# A helical minibinder against a polyketide cyclase

The starting design is a 70-residue minibinder, two helices joined by a short loop, modelled against a polyketide cyclase from Actinomycetota.

Target: MSPNDRNAHSASIEVAVPAERAFAFMADGMKQNHWALGSQDRKALGDNLFVGQSSFDGSDLYVKIDSYPDLLLVDYSIGETPESVSPAVEARIRRGSWLGRGDDVSVITLTLWRWPFADQDEWEMHYHLWKTEMHLIKGAIERGL

Starting design: EEEEEEAEEEIEELEESIEDILEGLEAMKKFGSVNPKLKEILEELLEEAEAELEEVAEEIEEERRRRRRR

The predicted pose of the binder on its target:
Amino acid sequence: MSPNDRNAHSASIEVAVPAERAFAFMADGMKQNHWALGSQDRKALGDNLFVGQSSFDGSDLYVKIDSYPDLLLVDYSIGETPESVSPAVEARIRRGSWLGRGDDVSVITLTLWRWPFADQDEWEMHYHLWKTEMHLIKGAIERGL
Amino acid sequence: EEEEEEAEEEIEELEESIEDILEGLEAMKKFGSVNPKLKEILEELLEEAEAELEEVAEEIEEERRRRRRR
């Protein structure tokens, strides 16, 4: 039993591309249409803000993306309004050369944080969807999407 | 040899993906009401992963048969 399972999950995937390409993919909010399962039909609103339709009830779901190229880090904040987003997902990329694997490989670590007031059954569903999303991310990146 | 090893790794990744998709579908039943589109997406992903797994497994078996005929 992990002491943090009810608050957050972290896992990593290896992708067969250099870190800069993995970072560029994760930092581009429109790329989420290839892999995100929590909302659909995502549109850009400017200022790294995006809106999609919730896969759970069809309501608007907002995503704000903050990216940090020097750290190879991308933060995703999610909420029901553009003014009330809170941290939901973080992607951290490590170069394959840092891991002794060569520069044509990189590793993405994804963290899923439990949002405020989350129902336990909804949180568990998001956990299982997030696991599927990791496979979709790997596939999309390696196909050059 | 290397090609067969890579294909076996791909099979393992596809099997893990299929298991995760199935867990997602099961979690949706526990959660209750969701947009039917999400279920359709997961079912399509499952069909695609299963088809790809079958294709890769067939390629390995065909390659092994070619090697045995030599």
């Amino acid at each position: 039993m992990s002491p943090n399972d009810r608050n957050a999950h972290s896992a990593s995937i290896e992708v067969a591309v250099p870190a800069e390409r993995a970072f560029a993919f994760m930092a581009d909010g429109m790329k989420q249409n290839h892999w995100a399962l929590g909302s659909q039909d995502r549109k850009a609103l400017g200022d790294n803000l995006f809106v999609g339709q919730s896969s759970f009830d069809g309501s608007d779901l907002y995503v704000k993306i903050d990216s940090y190229p020097d750290l190879l880090l991308v933060d995703y904040s999610i909420g029901e309004t553009p003014e009330s987003v809170s941290p939901a997902v973080e992607a951290r990329i490590r170069r394959g050369s840092w891991l002794g694997r060569g520069d044509d490989v990189s590793v993405i670590t994804l963290t899923l944080w439990r949002w405020p007031f989350a129902d336990q059954d909804e949180w568990e569903m998001h956990y299982h969807l997030w696991k599927t999303e990791m496979h979709l991310i790997k596939g999309a990146i390696e196909r050059g999407l | 040899e290397e090609e067969e090893e890579e294909a076996e790794e791909e099979i393992e990744e596809l099997e893990e993906s299929i298991e995760d998709i199935l867990e997602g579908l099961e979690a949706m039943k526990k959660f209750g009401s969701v947009n039917p589109k999400l279920k359709e997406i997961l079912e399509e992903l499952l069909e695609e992963a299963e088809a790809e797994l079958e294709e890769v497994a067939e390629e390995i078996e065909e390659e092994r048969r070619r090697r045995r005929r030599r």

Binder helix 1 lies along a target helix, from D121 to K138. The loop and helix 2 cover target Q40, S55, F56, L129 and L136. All structures here are computed, and every shift in binding is a prediction rather than a measurement. Each mutant is made from, and compared with, the parent sequence, meaning the best design up to that point.

## Helix 1 and the connecting loop

The mutant combining D20L, V34A, N35G and L45V is a poorer predicted binder. In the parent sequence, binder D20 forms a salt bridge with target K131 and a hydrogen bond with H135, while binder N35 and L45 touch target S55 and L136. The mutant cannot be placed reliably, leaving the cause open.

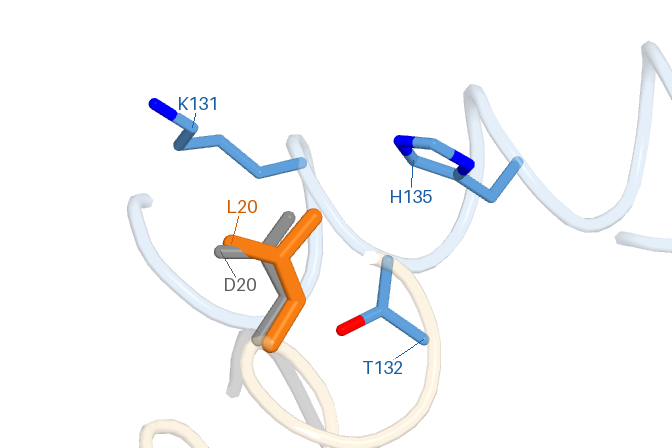
D20L near target K131, T132 and H135, with the old side chain gray, the new one orange and target residues blue. Here and below, any dashes link polar atoms that lie close in one sampled model; only those that persist from model to model count as bonds in the text.

E16F also brings a predicted loss. The glutamate only grazes target H135, and no dependable pose emerges to show why an aromatic ring fares worse.

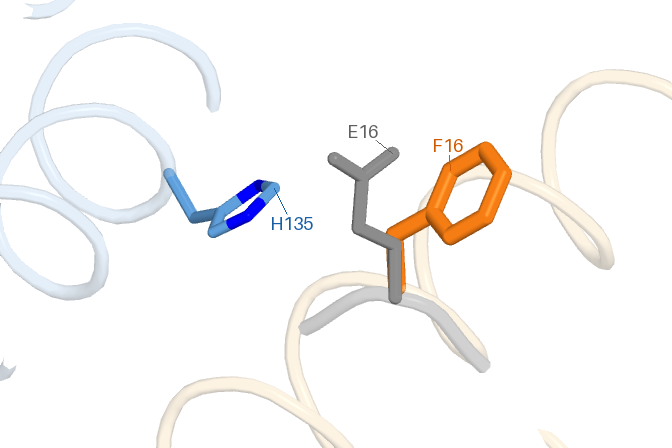
E16F beside target H135.

With E13A, D20N, V34K and L38W, the modelled interface deteriorates sharply, and the binder's position becomes uncertain. The original E13 rests on target K138, and L38 on target S55 and F56. Tryptophan may crowd that site, although any of the changes could contribute.

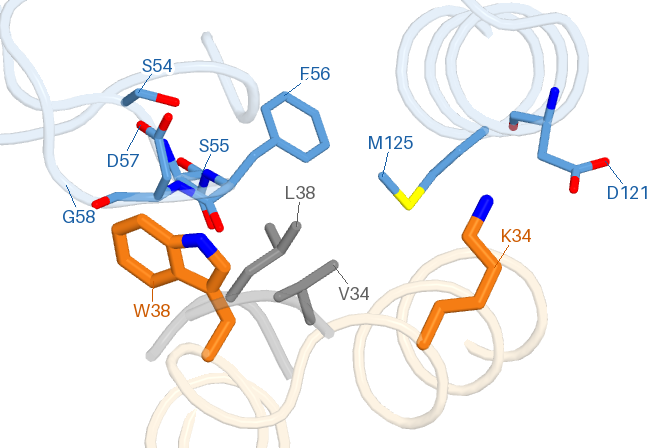
L38W and V34K, overlaid on the parent's pose, near target S55, F56 and M125.

M28A with S33D ranks worse. Alanine shortens a side chain that lay against target M125, whereas binder S33 had no stable partner. Lost hydrophobic contact is a possible cause, but there is no trustworthy pose to check.

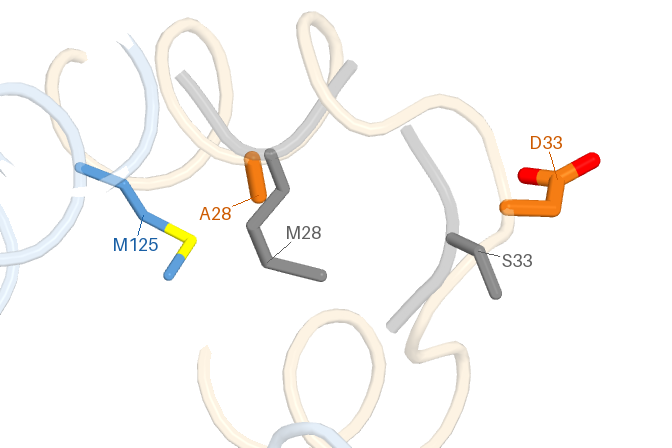
M28A and S33D with target M125.

D20N alone leaves predicted binding about level. Asparagine gives up the salt bridge but still touches target K131 and hydrogen-bonds to H135, suggesting that the charge is dispensable here.

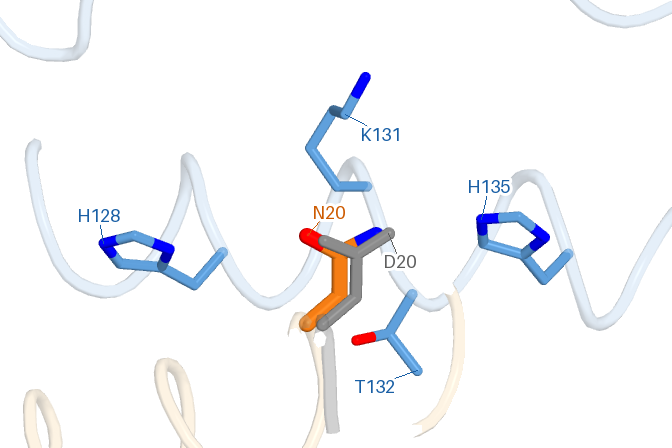
D20N among target H128, K131, T132 and H135.

Together, I21V, F31L, K37R and L42T cause a large predicted loss, with no settled pose. Binder F31 had covered target D121, E122 and M125, binder L42 had met target L129, and binder K37 had paired with target D41. Shrinking several hydrophobic side chains at once may remove too much packing.

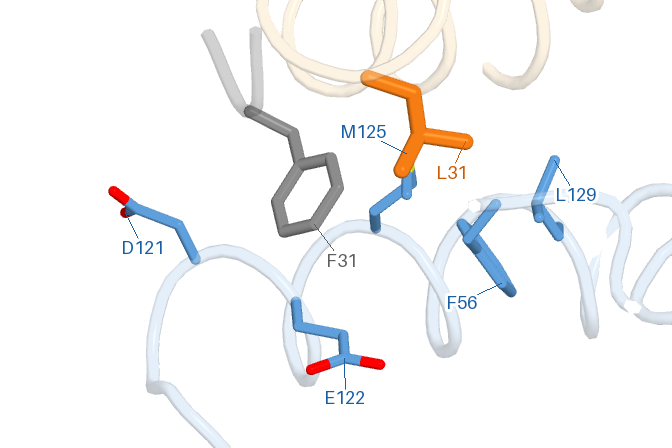
F31L, overlaid on the parent's pose, near target D121, E122 and M125.

## The middle of helix 1 and the start of helix 2

The modelled interface improves with S17L and G24S. Leucine keeps the contact with target H135 and offers more nonpolar surface. Where glycine scarcely reached target H128, serine now lies against it and hydrogen-bonds to target T132 and the backbone of H128 and L129. A small hydroxyl plausibly suits this close approach between helices, though the credit cannot be divided. This mutant becomes the parent sequence.

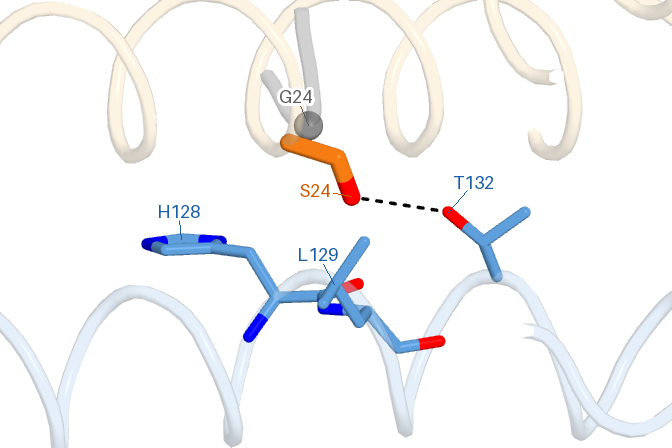
G24S beside target H128, L129 and T132.

L38Y ranks worse. The leucine nestles among target L37, S55 and L129, and the tyrosine mutant finds no convincing pose. Its larger, rigid ring may fit this mostly nonpolar site poorly.

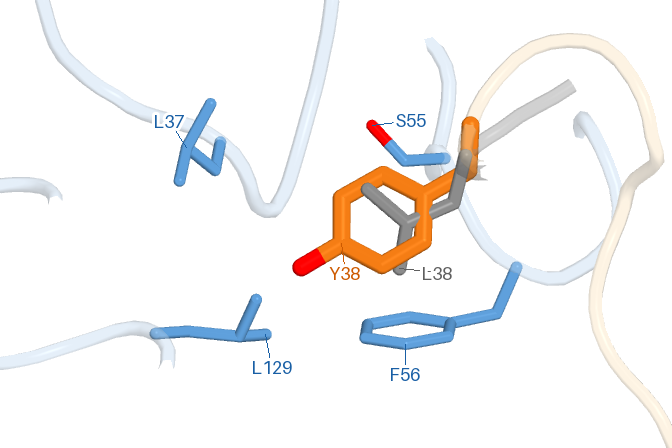
L38Y near target L37, S55, F56 and L129.

M28L makes little difference to predicted binding and is not retained. Leucine only brushes target M125, and a distant salt bridge from binder E52 to target R143 disappears, so neither contact seems decisive.

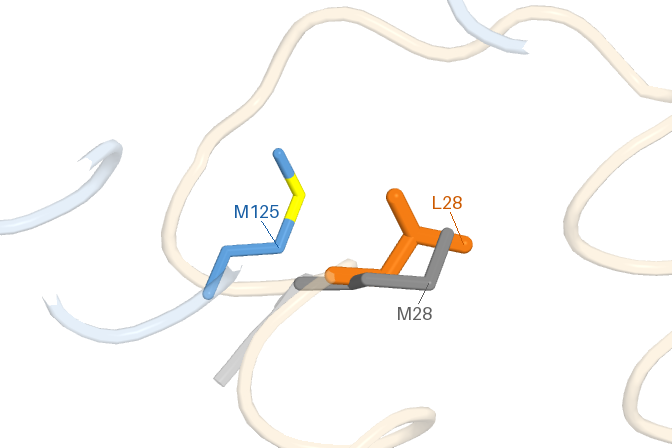
M28L beside target M125.

D20E yields a large predicted gain and is carried forward. The longer side chain adds packing against target T132, keeping contact with K131 and H135 and the backbone hydrogen bond to T132. Its own salt bridge and hydrogen bond to target H135 are lost, as is binder E23's salt bridge, while binder E13 now bonds to that histidine. Extra reach may help, but these contacts hardly explain so large an effect.

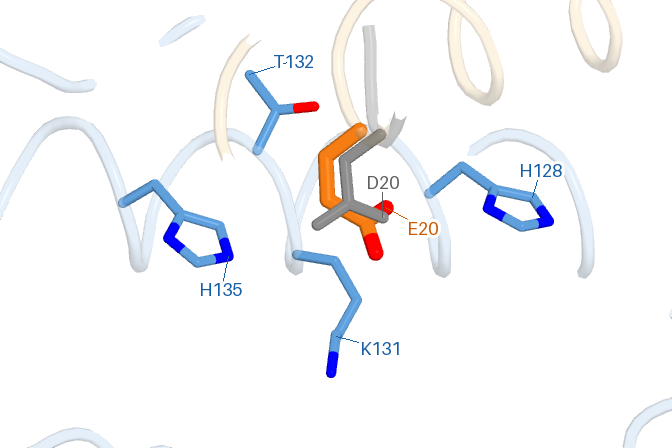
D20E among target H128, K131, T132 and H135.

A27Y gives a poorer predicted binder. Tyrosine keeps alanine's contacts with target M125 and H128 and adds a hydrogen bond to target E124. However, binder E20 loses its hold on target T132, and binder E13 its bond to target H135. The ring may buy local contact by shifting the helix.

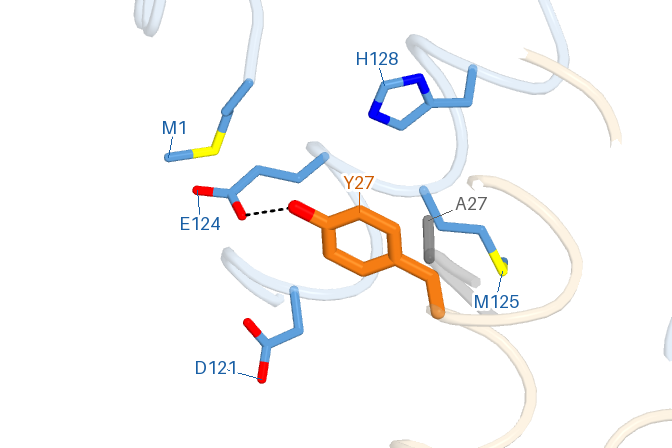
A27Y near target E124, M125 and H128.

Predicted binding also falls with L38S. Serine hydrogen-bonds to the backbone of target S55 but abandons leucine's contacts with target L37, F56 and L129. The polar bond apparently cannot replace that hydrophobic packing.

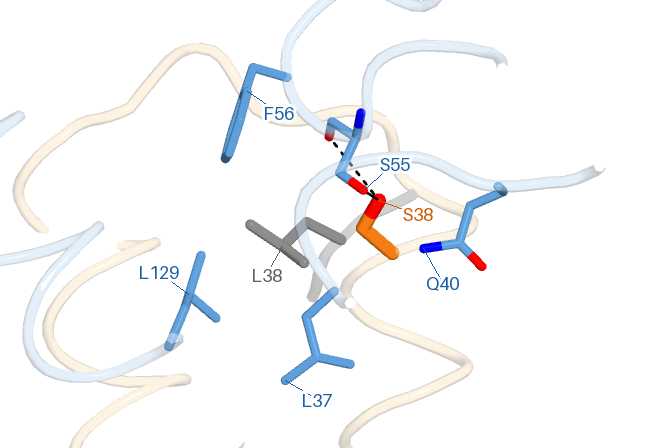
L38S near target L37, S55, F56 and L129.

## The ends of the interface and the site around target F56

The mutant carrying E13N, E16G, S33K and N35F ranks better. Asparagine keeps the hydrogen bond to target H135 and adds another to its backbone, while glycine largely withdraws from that residue. In the loop, the previously unengaged position 33 gains a salt bridge with target D119. Phenylalanine trades target S55 for E122 and M125 while staying on F56, likely covering more nonpolar surface. No change is isolated, and all four enter the parent sequence.

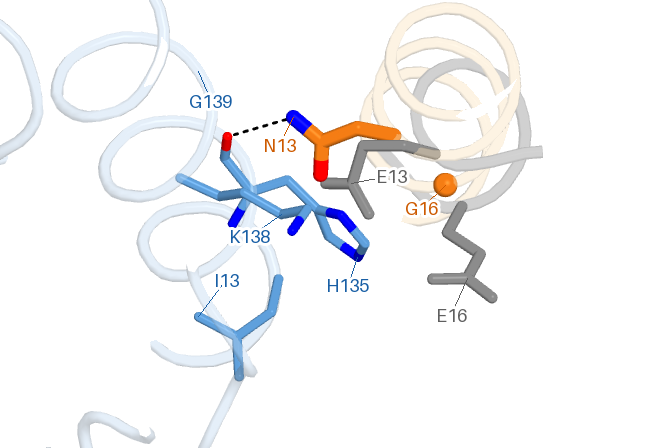
E13N and E16G near target H135, K138 and G139.

E20D, L38R, I41R and L45A together produce a steep predicted loss. Aspartate keeps glutamate's contacts, though it undoes a favorable change. Both arginines hydrogen-bond to the target backbone, but R38 leaves target S55 and F56, and R41 leaves target Q40. Alanine no longer reaches target L136. Stripping helix 2 of hydrophobic side chains probably adds to the cost.

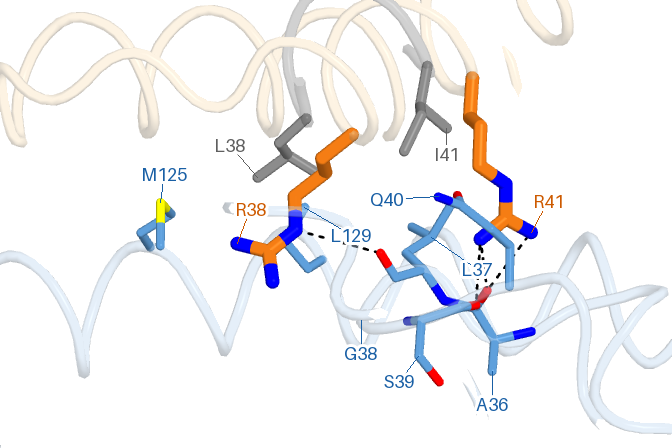
L38R and I41R near target A36, L37, S39, Q40 and L129.

With A27Y and L38F, the modelled interface deteriorates. Tyrosine again bonds to target E124, and phenylalanine keeps leucine's partners. Elsewhere, binder S24 loses its bond to target T132 and binder L42 parts from target L129, hinting that the added bulk displaces neighbors.

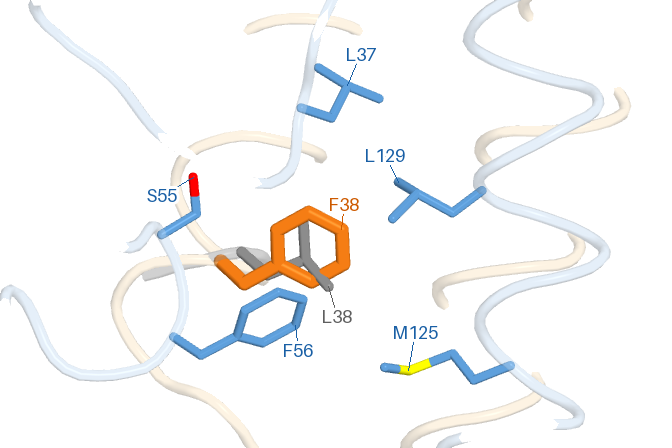
L38F among target L37, S55, F56 and L129.

L17Q with L38S ranks far worse and yields no reliable pose. Polar residues replace one leucine that lay on target H135 and L136 and another that lay on target S55, F56 and L129. L38S was already unfavorable alone, and glutamine may compound the damage.

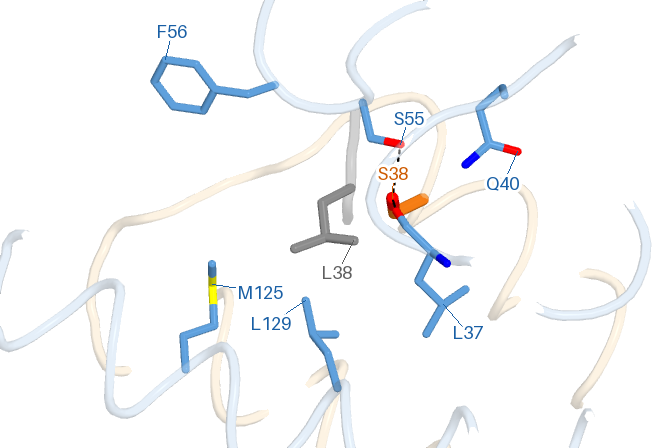
L38S near target S55, F56 and L129.

A27Y alone, on this later parent sequence, leaves predicted binding essentially unchanged and is not adopted. The ring extends contact from target H128 to E124 and M125, but binder S24 loses target T132 and binder E23 its salt bridge with target K131. Gains and losses seem to cancel.

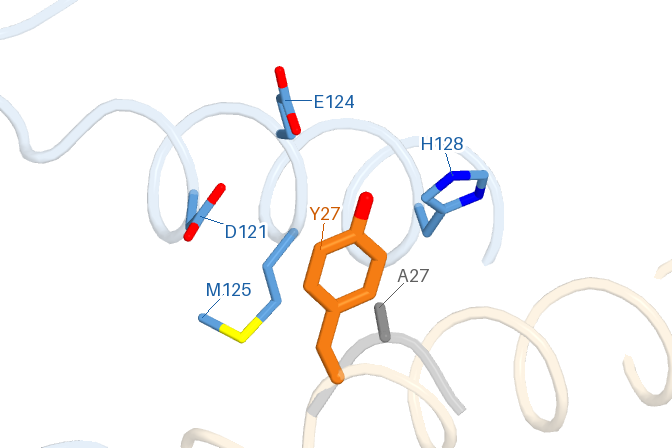
A27Y beside target E124, M125 and H128.

L38F alone brings a predicted loss, so it may account for the result of its pairing with A27Y. Phenylalanine retains target S55, F56 and L129, including the backbone hydrogen bond with S55, but binder F31 loses target M125 and binder E23 its salt bridge. The local contacts show no defect, so poorer shape matching is only an inference.

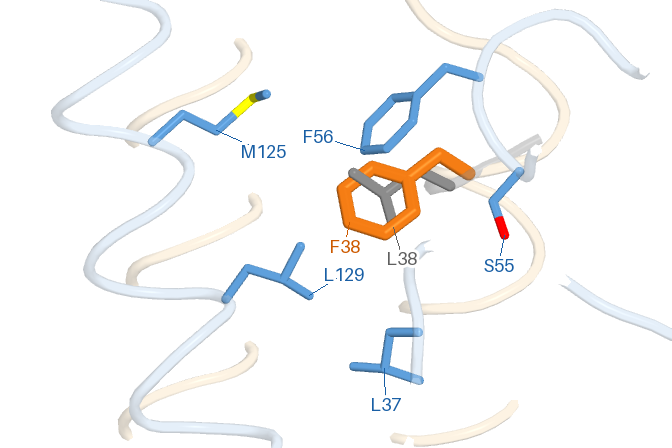
L38F near target S55, F56, M125 and L129.

## What the target wants from a binder

The best design carries E13N, E16G, S17L, D20E, G24S, S33K and N35F. It ranks far better than the start, and its interface is predicted with confidence.

Final design: EEEEEEAEEEIENLEGLIEEILESLEAMKKFGKVFPKLKEILEELLEEAEAELEEVAEEIEEERRRRRRR

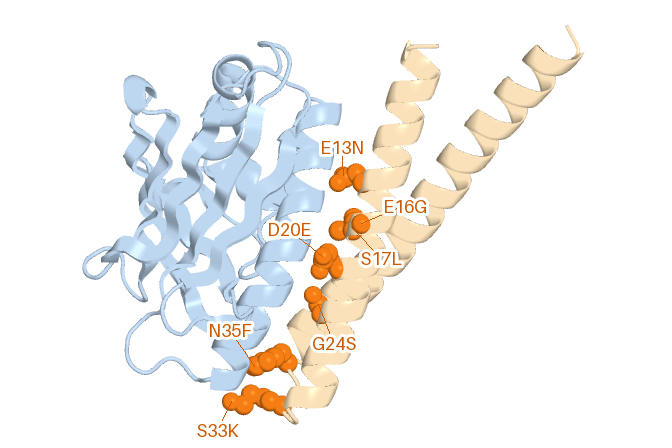
The final complex, with the target pale blue, the binder pale orange and side chains that differ from the start as orange spheres.

On binder helix 1, the predictions most clearly favor glutamate at position 20, against target K131 and T132. They also support a small hydrogen-bonding residue at 24 beside target T132, leucine at 17 on target H135 and L136, and asparagine at 13 bonding to target H135. In the loop they favor lysine at 33 near target D119 and phenylalanine at 35 on target F56 and M125. Apart from position 20, these preferences come from combined changes.

On helix 2, the predictions favor leucine at 38, against target S55, F56 and L129, since every mutant replacing it ranks worse, whether the substitute is aromatic, small or charged. More tentatively, they favor keeping hydrophobic side chains at binder positions 28, 31, 41, 42 and 45. They argue against phenylalanine at 16, against tyrosine at 27, which is neutral at best, and against trading nonpolar packing for extra hydrogen bonds.